User: The target is leucyl/phenylalanyl-tRNA--protein transferase (aat) from Deinococcus radiodurans, and the binder is an antibody Fv.

Target sequence: MLAHMPAARTFLQHPDPLTREIAEGYAGGSFLMDNGDGLRWYGVPGRALVPLTEDAGLHVARRMRRELKHFRPSVDLAFDEVIAGCRGHLPGSPERDGEWISDELVEIYQHLHTTGLAHSFEVWQGDELAGGVLGLALGGAFIAESKFHRLTNGSKAALIHLAEHLDRQGFALLDAQIQNPHLATLGVYEVTDKEYRRLLRRALALDVEL

Starting design: VH: QVQLQESGPGLVKPSQTLSLTCSFSGFSLSTEGVGVGWIRQPSGKGLEWLAYIYWDDDKSYNPSLKSRLTISKDTSKNQVSLKITSVTAADTAVYFCARDLEYDFRGYYEFDYWGQGTLVTVSS VL: DIQMTQSTSSLSASVGDRVTITCRASQGISNYLSWYQQKPGKAVKLLIYKASTLQSGVPSRFSGSGSGTDYTLTISSLQQEDFATYFCQQYYNYPWTFGQGTKLEIK

Backbone model:
Amino acid sequence: MLAHMPAARTFLQHPDPLTREIAEGYAGGSFLMDNGDGLRWYGVPGRALVPLTEDAGLHVARRMRRELKHFRPSVDLAFDEVIAGCRGHLPGSPERDGEWISDELVEIYQHLHTTGLAHSFEVWQGDELAGGVLGLALGGAFIAESKFHRLTNGSKAALIHLAEHLDRQGFALLDAQIQNPHLATLGVYEVTDKEYRRLLRRALALDVEL
Amino acid sequence: QVQLQESGPGLVKPSQTLSLTCSFSGFSLSTEGVGVGWIRQPSGKGLEWLAYIYWDDDKSYNPSLKSRLTISKDTSKNQVSLKITSVTAADTAVYFCARDLEYDFRGYYEFDYWGQGTLVTVSS
Amino acid sequence: DIQMTQSTSSLSASVGDRVTITCRASQGISNYLSWYQQKPGKAVKLLIYKASTLQSGVPSRFSGSGSGTDYTLTISSLQQEDFATYFCQQYYNYPWTFGQGTKLEIK
């Protein structure tokens, strides 16, 4: 007797207490960081969201569309390498001042990967890991925690490929948390915290898989 | 040893086009996440952001000035150029270029290195 | 647009003084605020980002604090080289905007 459960409920009711605690925090609209004073839950009054399609506002220039063909996407093939890249610890990844992914948070992400909440999305050129996105898949919401590149355009390609993959899988929400000027040129937009929580609740009810 | 240096004409007549060049070293605009922006400061006034250009040739312009601005890059020469058309006395300012880094969703600063600035006077 | 206001345009102080410079945003900016130091003819320097994090190579006498709409740059013991103009900038919402600047002068 297998009753199909929405993926968000699977984690909100997960037998592992840490997985449940983290899923509850994200389902409430918070996210984890370690800004040098220990792990804390954060929120922002304006939440940055990535449109999943060009019709919804994702900007993909013609040249970039051509370059995307040179990047092969994958899911969960290089999780530890994606974390290391997001910390600036891979050769070719830029150094990162103000690192918020502490050793403790790495252990949490690794644990959440074993329970199925945390994922890596990779892009490759040949056998080279070119870039990736570290995130959490919670119902129809993907919370993109961090990204990196090793090869030029690897991070941008990973984000665009991820958005298209999420659209194909029926996700409703790609969450980038904090706006910046380059993300704005890709069509990333902000919503209020109240509207974010409304959209999140609807996304959490969806029965989709990464 | 990231360095940026602005160059410009010093003096420009009203209604003409102002052309500025930012030459830089210690980084490349071919590197993902890297951008260069232009900021100006009129005499005795605050700083005003003008335009950004990124490694992927994506551009952002200050909306109040967008119709008069053109930003471009020459990655092989480590240069970024800005043009401002139809200048008036209001365009008299010190013009700066500065590096903008965007590597992650949770970045924490805008401009980490700036040039020394170049004064442009629009004679009226 | 988010407006950044530095209500004090000029401030006089002596070497050794504790100096406080303030910056107010027209709406909450969630600590997406930087402080810059400007001297005539010199490259502008980033001092502080994320409201309170010192940029590499910045002396520890500089500190930043604040939240929401109200932010402060503090110089705990003013040195001769600290006489300059100081700007805040928000990078929370497009377009990114600067304060008008506060000039720190020798008393």

Where does the antibody sit?

Advisor: It covers a site of strands, helices and loops, including target residues A144 to K156, A176 to T185 and the loop around R96. Its heavy chain (HC) supplies most of the interface, with the light chain (LC) alongside. Every structure and change in binding here comes from computation, not measurement.

Numbering is sequential along each chain, and residues without an HC or LC label belong to the target.

User: What do HC E102Y and HC Y108W do together?

Advisor: They are predicted to impair binding, so the starting design remains the current lead. In CDR-H3, HC E102 hydrogen-bonds to N180. Tyrosine still lies against N180 and H182 and reaches L183, but loses that bond. HC W108 finds I178, where the original tyrosine had no stable partner. The added packing may not repay the lost polar contact, though either mutation could be responsible.

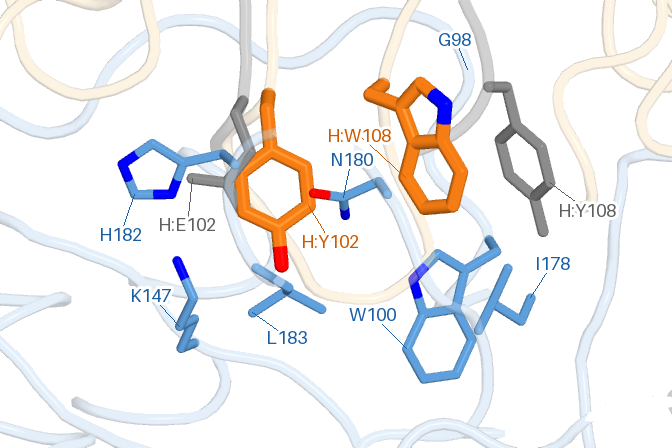
HC E102Y and HC Y108W near I178, N180, H182 and L183, with old side chains gray, new ones orange and target residues blue. Each close-up shows one of several predicted models, with close polar atoms joined by dashes; only those that persist from model to model count as bonds in the text.

User: What about HC Y108W with HC T31K?

Advisor: This design probably scores below the current lead and is set aside. In CDR-H1, HC T31 only grazes H149, and lysine only grazes T152. HC W108 now rests on N180, while HC W55 loses its packing against K156. The tryptophan mutation is common to both designs, making it a suspect without proving it harmful.

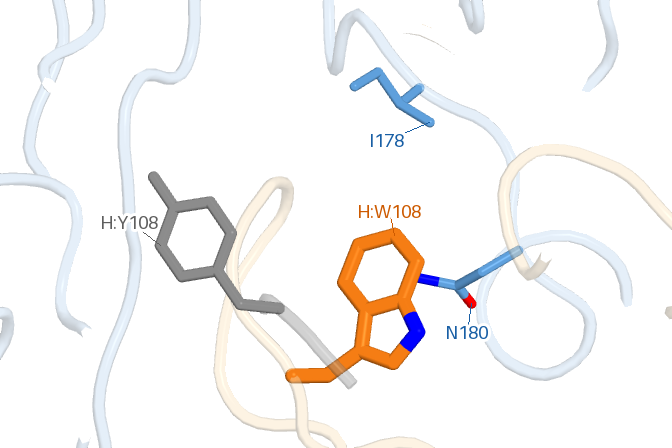
HC Y108W near I178 and N180, with the old binder overlaid on the new pose.

User: How do HC D58E and LC S30T fare?

Advisor: Predicted affinity is far higher, and this becomes the current lead. In CDR-H2, HC E58 keeps the aspartate's salt bridge to K156 and its packing on T185, but hydrogen-bonds to H59 instead of T185. Its extra methylene plausibly provides the reach. In CDR-L1, LC T30 settles against Y42, where serine had no lasting contact. HC Y108 also gains a hydrogen bond to the W100 backbone. This comparison cannot divide the credit between the mutations.

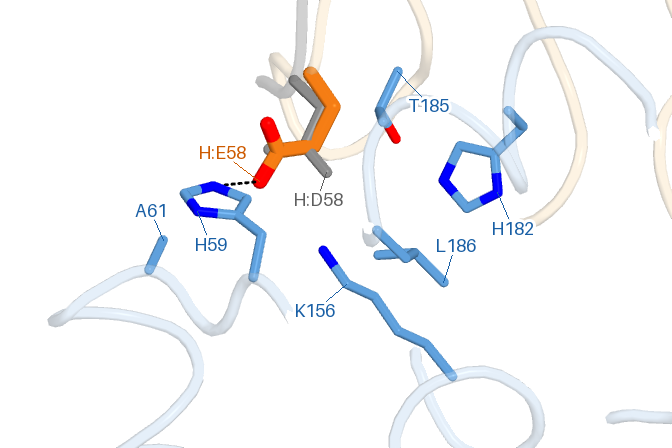
HC D58E with H59, K156 and T185.

User: And LC Y94W alone?

Advisor: It scores about level with the current lead and is not kept. Either ring at this CDR-L3 position lies against Q179, N180 and P181, so the larger one appears to add little. Elsewhere, LC Y49 gains contact with D97 while LC K50 leaves N35.

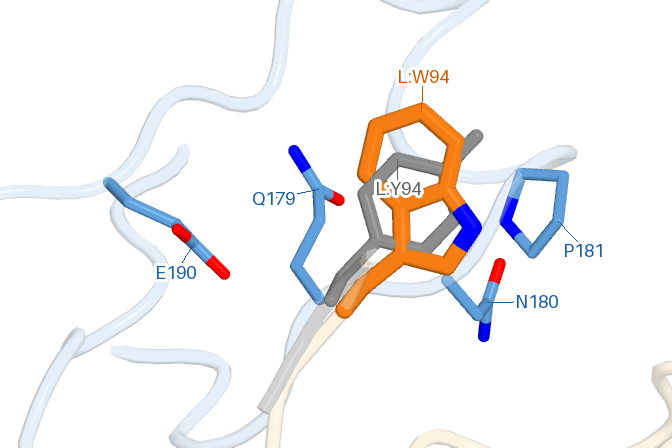
LC Y94W beside Q179, N180 and P181.

User: What happens with HC E32S, HC W55Y and HC F105N?

Advisor: They are predicted to destabilize the complex severely and are discarded. The new pose is too uncertain to interpret, but the old contacts show what is at stake. HC E32 hydrogen-bonds to the backbone from N153 through K156, and HC W55 bonds to N153 and leans on H182. HC F105 nestles among A144 to K147, L159, A176 and L183. Serine probably lacks the glutamate's reach, and asparagine seems a poor match for the partly hydrophobic pocket, but their separate costs are unknown.

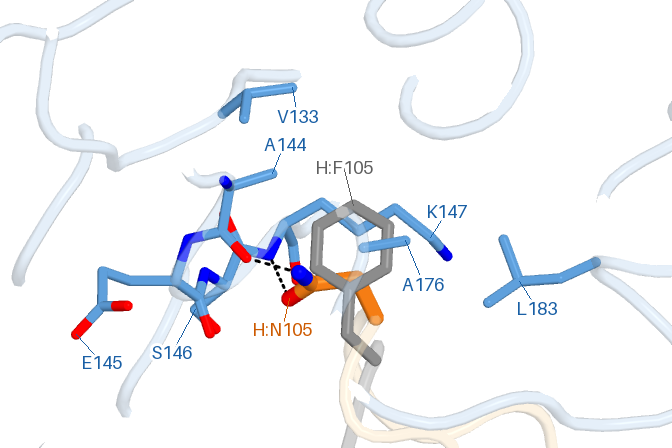
HC F105N among V133, A144, A176 and L183.

User: What if LC Y94W comes with LC W96Y?

Advisor: Predicted affinity is essentially unchanged, and the current lead stays. LC W94 extends to A184, while LC Y96 retains the packing on N180 and P181 and adds a hydrogen bond to the Q179 backbone. However, the HC Y103 backbone loses its bond to K147, so gains and losses may cancel.

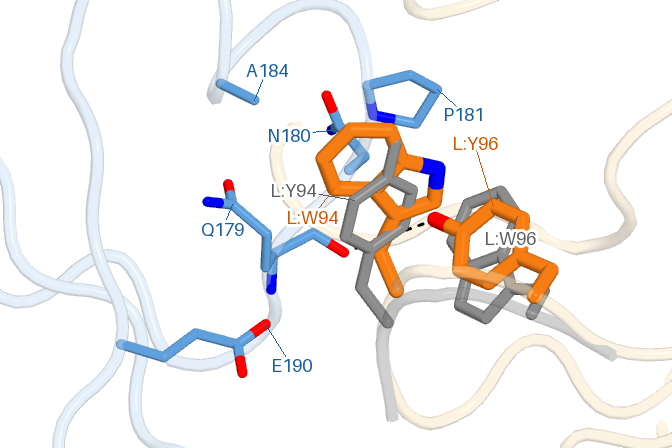
LC Y94W and LC W96Y around Q179, N180, P181 and A184.

User: How about LC T30S with LC N93K?

Advisor: The modelled interaction is about as strong as before, so neither is adopted. LC S30 still touches Y42. In CDR-L3, lysine gives up the asparagine's contact with P45 and hydrogen bond to E190. It lies against E190 without forming a salt bridge, despite the opposite charges.

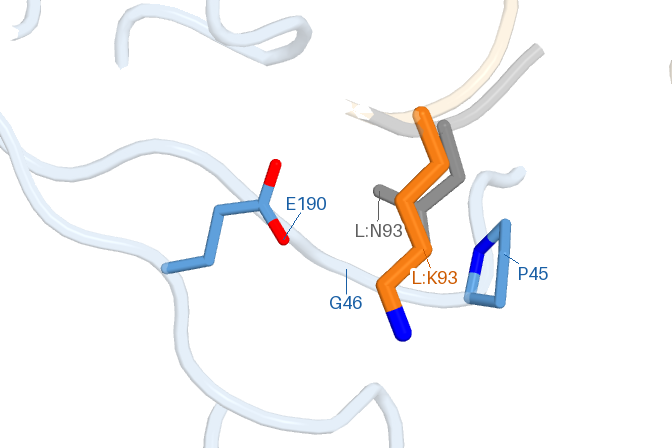
LC N93K near P45 and E190.

User: What comes of HC D56E, HC Y109P and LC Y94W?

Advisor: This combination is predicted to improve binding and becomes the current lead. In CDR-H2, HC E56 preserves the salt bridge to K156 and hydrogen bond to H182, and adds packing against K156. HC P109 gives up the tyrosine's contacts with D97, though proline might help by restricting CDR-H3. LC W94 touches Q179 and P181 but no longer N180. Since that mutation was neutral alone, the HC mutations are likelier sources of the gain.

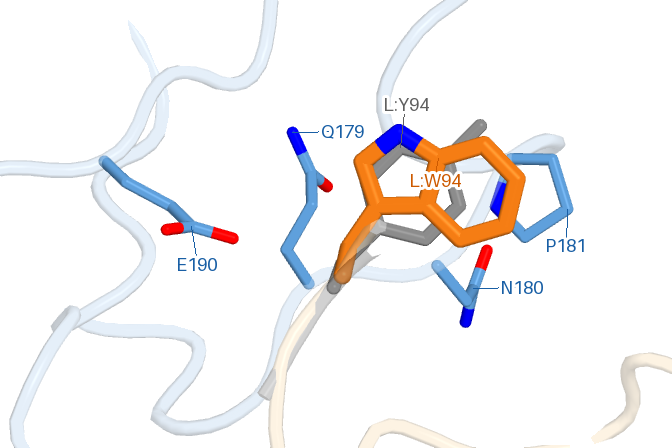
LC Y94W with Q179, N180, P181 and E190.

User: What about HC E56D together with HC E110D?

Advisor: The modelled interaction gets weaker, so both glutamates stay. HC D56 keeps the same kinds of contact with K156 and H182, and neither acid at HC position 110 steadily engages the target. The direct contacts therefore do not explain the drop. HC D104 does come close to the like-charged E99, which could contribute.

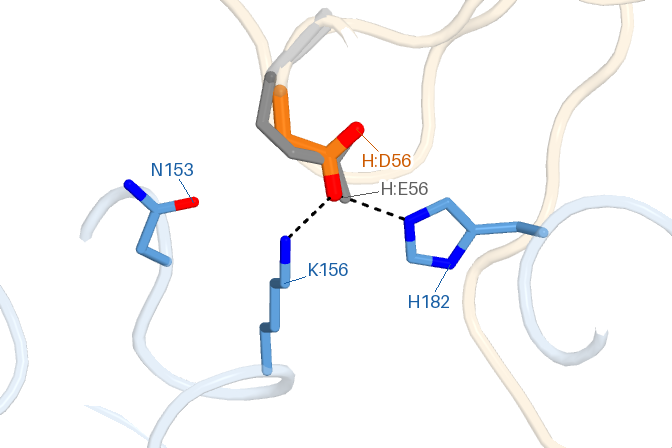
HC E56D near N153, K156 and H182.

User: And LC T30S paired with LC W96Y?

Advisor: The design scores about the same as the current lead, which is retained. Serine again preserves the Y42 contact, and tyrosine again bonds to the Q179 backbone. Hydrogen bonds from HC D104 to the K147 backbone and from HC R106 to Q177 disappear, perhaps offsetting that addition.

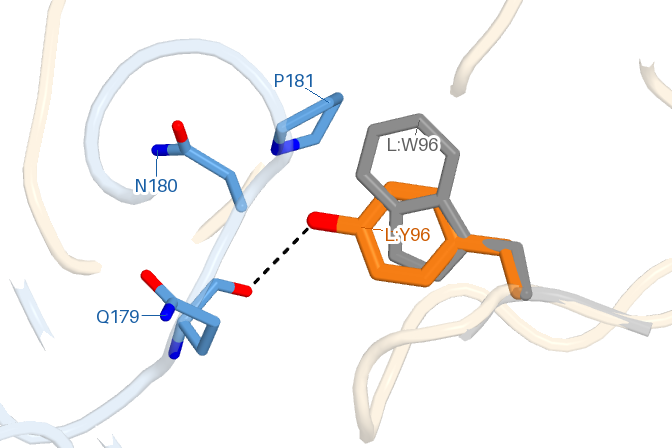
LC W96Y beside Q179, N180 and P181.

User: What does HC D104I do?

Advisor: Predicted affinity is far lower, and the mutation is dropped. This CDR-H3 aspartate forms a salt bridge with R96 and hydrogen bonds with W100, S146 and the K147 backbone. Isoleucine merely rests against R96, and neighbouring HC F105 loses touch with L159. As the only mutation, it suggests that hydrophobic bulk cannot replace a carboxylate in this polar spot.

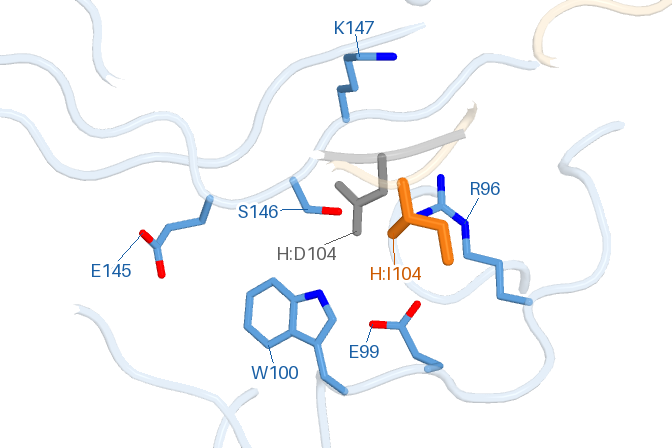
HC D104I among R96, W100, S146 and K147.

User: How does HC E110D fare by itself?

Advisor: Predicted binding hardly changes, and the current lead stands. Neither side chain has a stable target partner. This points to HC E56D as the likelier cause of the earlier pair's decline, and so to a preference for the longer acid beside K156.

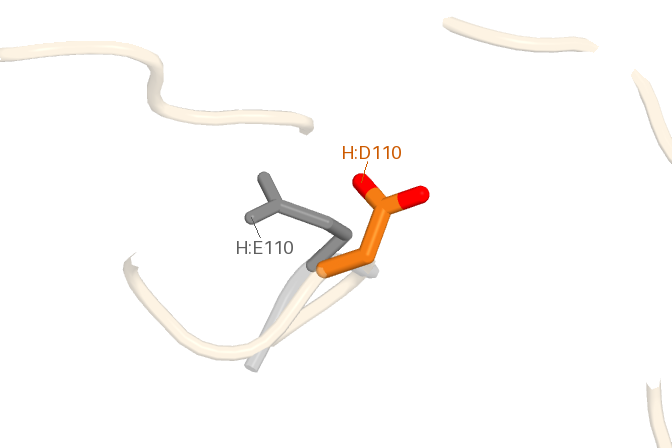
HC E110D, with no target residue near enough to draw.

User: What about LC T30S with LC T53K?

Advisor: The pair scores slightly above the current lead and replaces it. LC S30 keeps its contact with Y42. In CDR-L2, LC K53 hydrogen-bonds to the N35 backbone, where threonine had no steady contact, and LC K50 also gains a bond to N35. The long lysine plausibly supplies the small benefit, since other designs with LC T30S were level, but it is not tested alone.

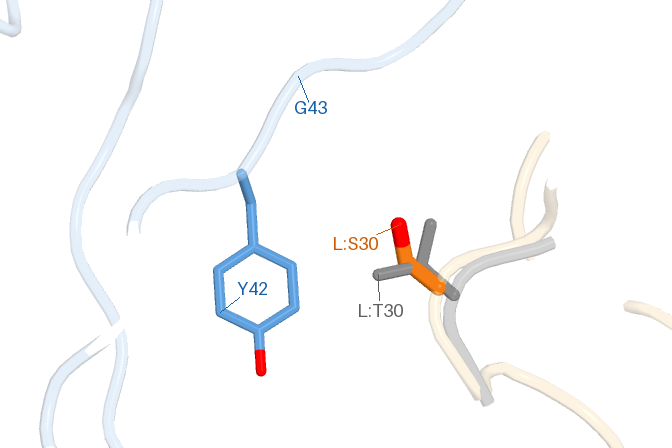
LC T30S next to Y42 and G43.

User: And LC K50S?

Advisor: It is predicted to leave the complex about equally stable and is not carried forward. Serine loses the lysine's hydrogen bond and only brushes N35. Either that bond matters little, or shifts elsewhere compensate, such as a new backbone bond between HC F105 and I178.

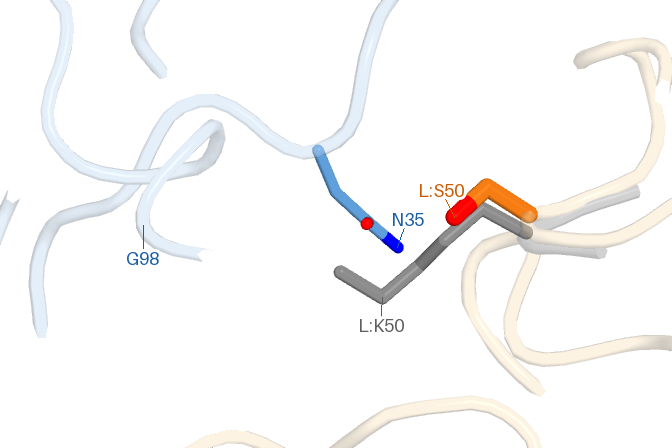
LC K50S near N35 and G98.

User: Which design is best overall?

Advisor: The one carrying HC D56E, HC D58E, HC Y109P, LC T53K and LC Y94W. Its predicted affinity is far higher than the starting design's, and its interface is modelled with confidence.

Final design: VH: QVQLQESGPGLVKPSQTLSLTCSFSGFSLSTEGVGVGWIRQPSGKGLEWLAYIYWEDEKSYNPSLKSRLTISKDTSKNQVSLKITSVTAADTAVYFCARDLEYDFRGYPEFDYWGQGTLVTVSS VL: DIQMTQSTSSLSASVGDRVTITCRASQGISNYLSWYQQKPGKAVKLLIYKASKLQSGVPSRFSGSGSGTDYTLTISSLQQEDFATYFCQQYYNWPWTFGQGTKLEIK

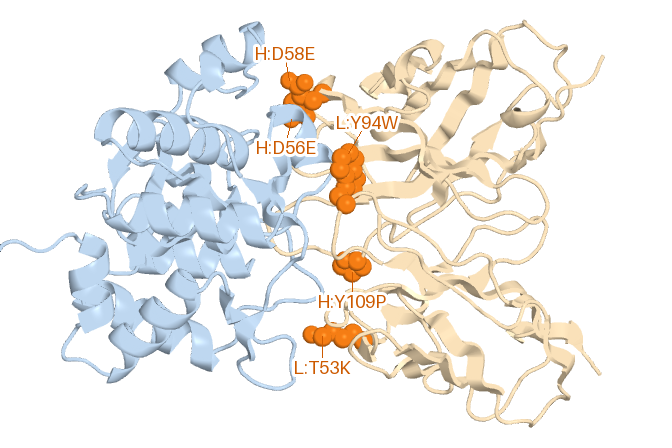
The whole final complex, with the target pale blue, the binder pale orange and side chains that differ from the start as orange spheres.

User: What does this target want from a binder?

Advisor: The predictions favor a CDR-H3 with aspartate at HC 104, facing R96 and W100, and glutamates at HC 56 and HC 58 around K156. They also support keeping HC E32 against the target backbone, HC W55 by H182 and HC F105 in its pocket, although these are only tested together. HC R106 bridges to E145, but its importance rests on contacts alone.

The LC is more tolerant. Tyrosine or tryptophan suits LC 94 and LC 96 near P181, serine or threonine suits LC 30, and lysine at LC 53 may help a little.

The predictions argue against hydrophobic isoleucine at HC 104, against shrinking HC 32, HC 55 and HC 105 together and, less certainly, against added aromatic bulk at HC 102 and HC 108.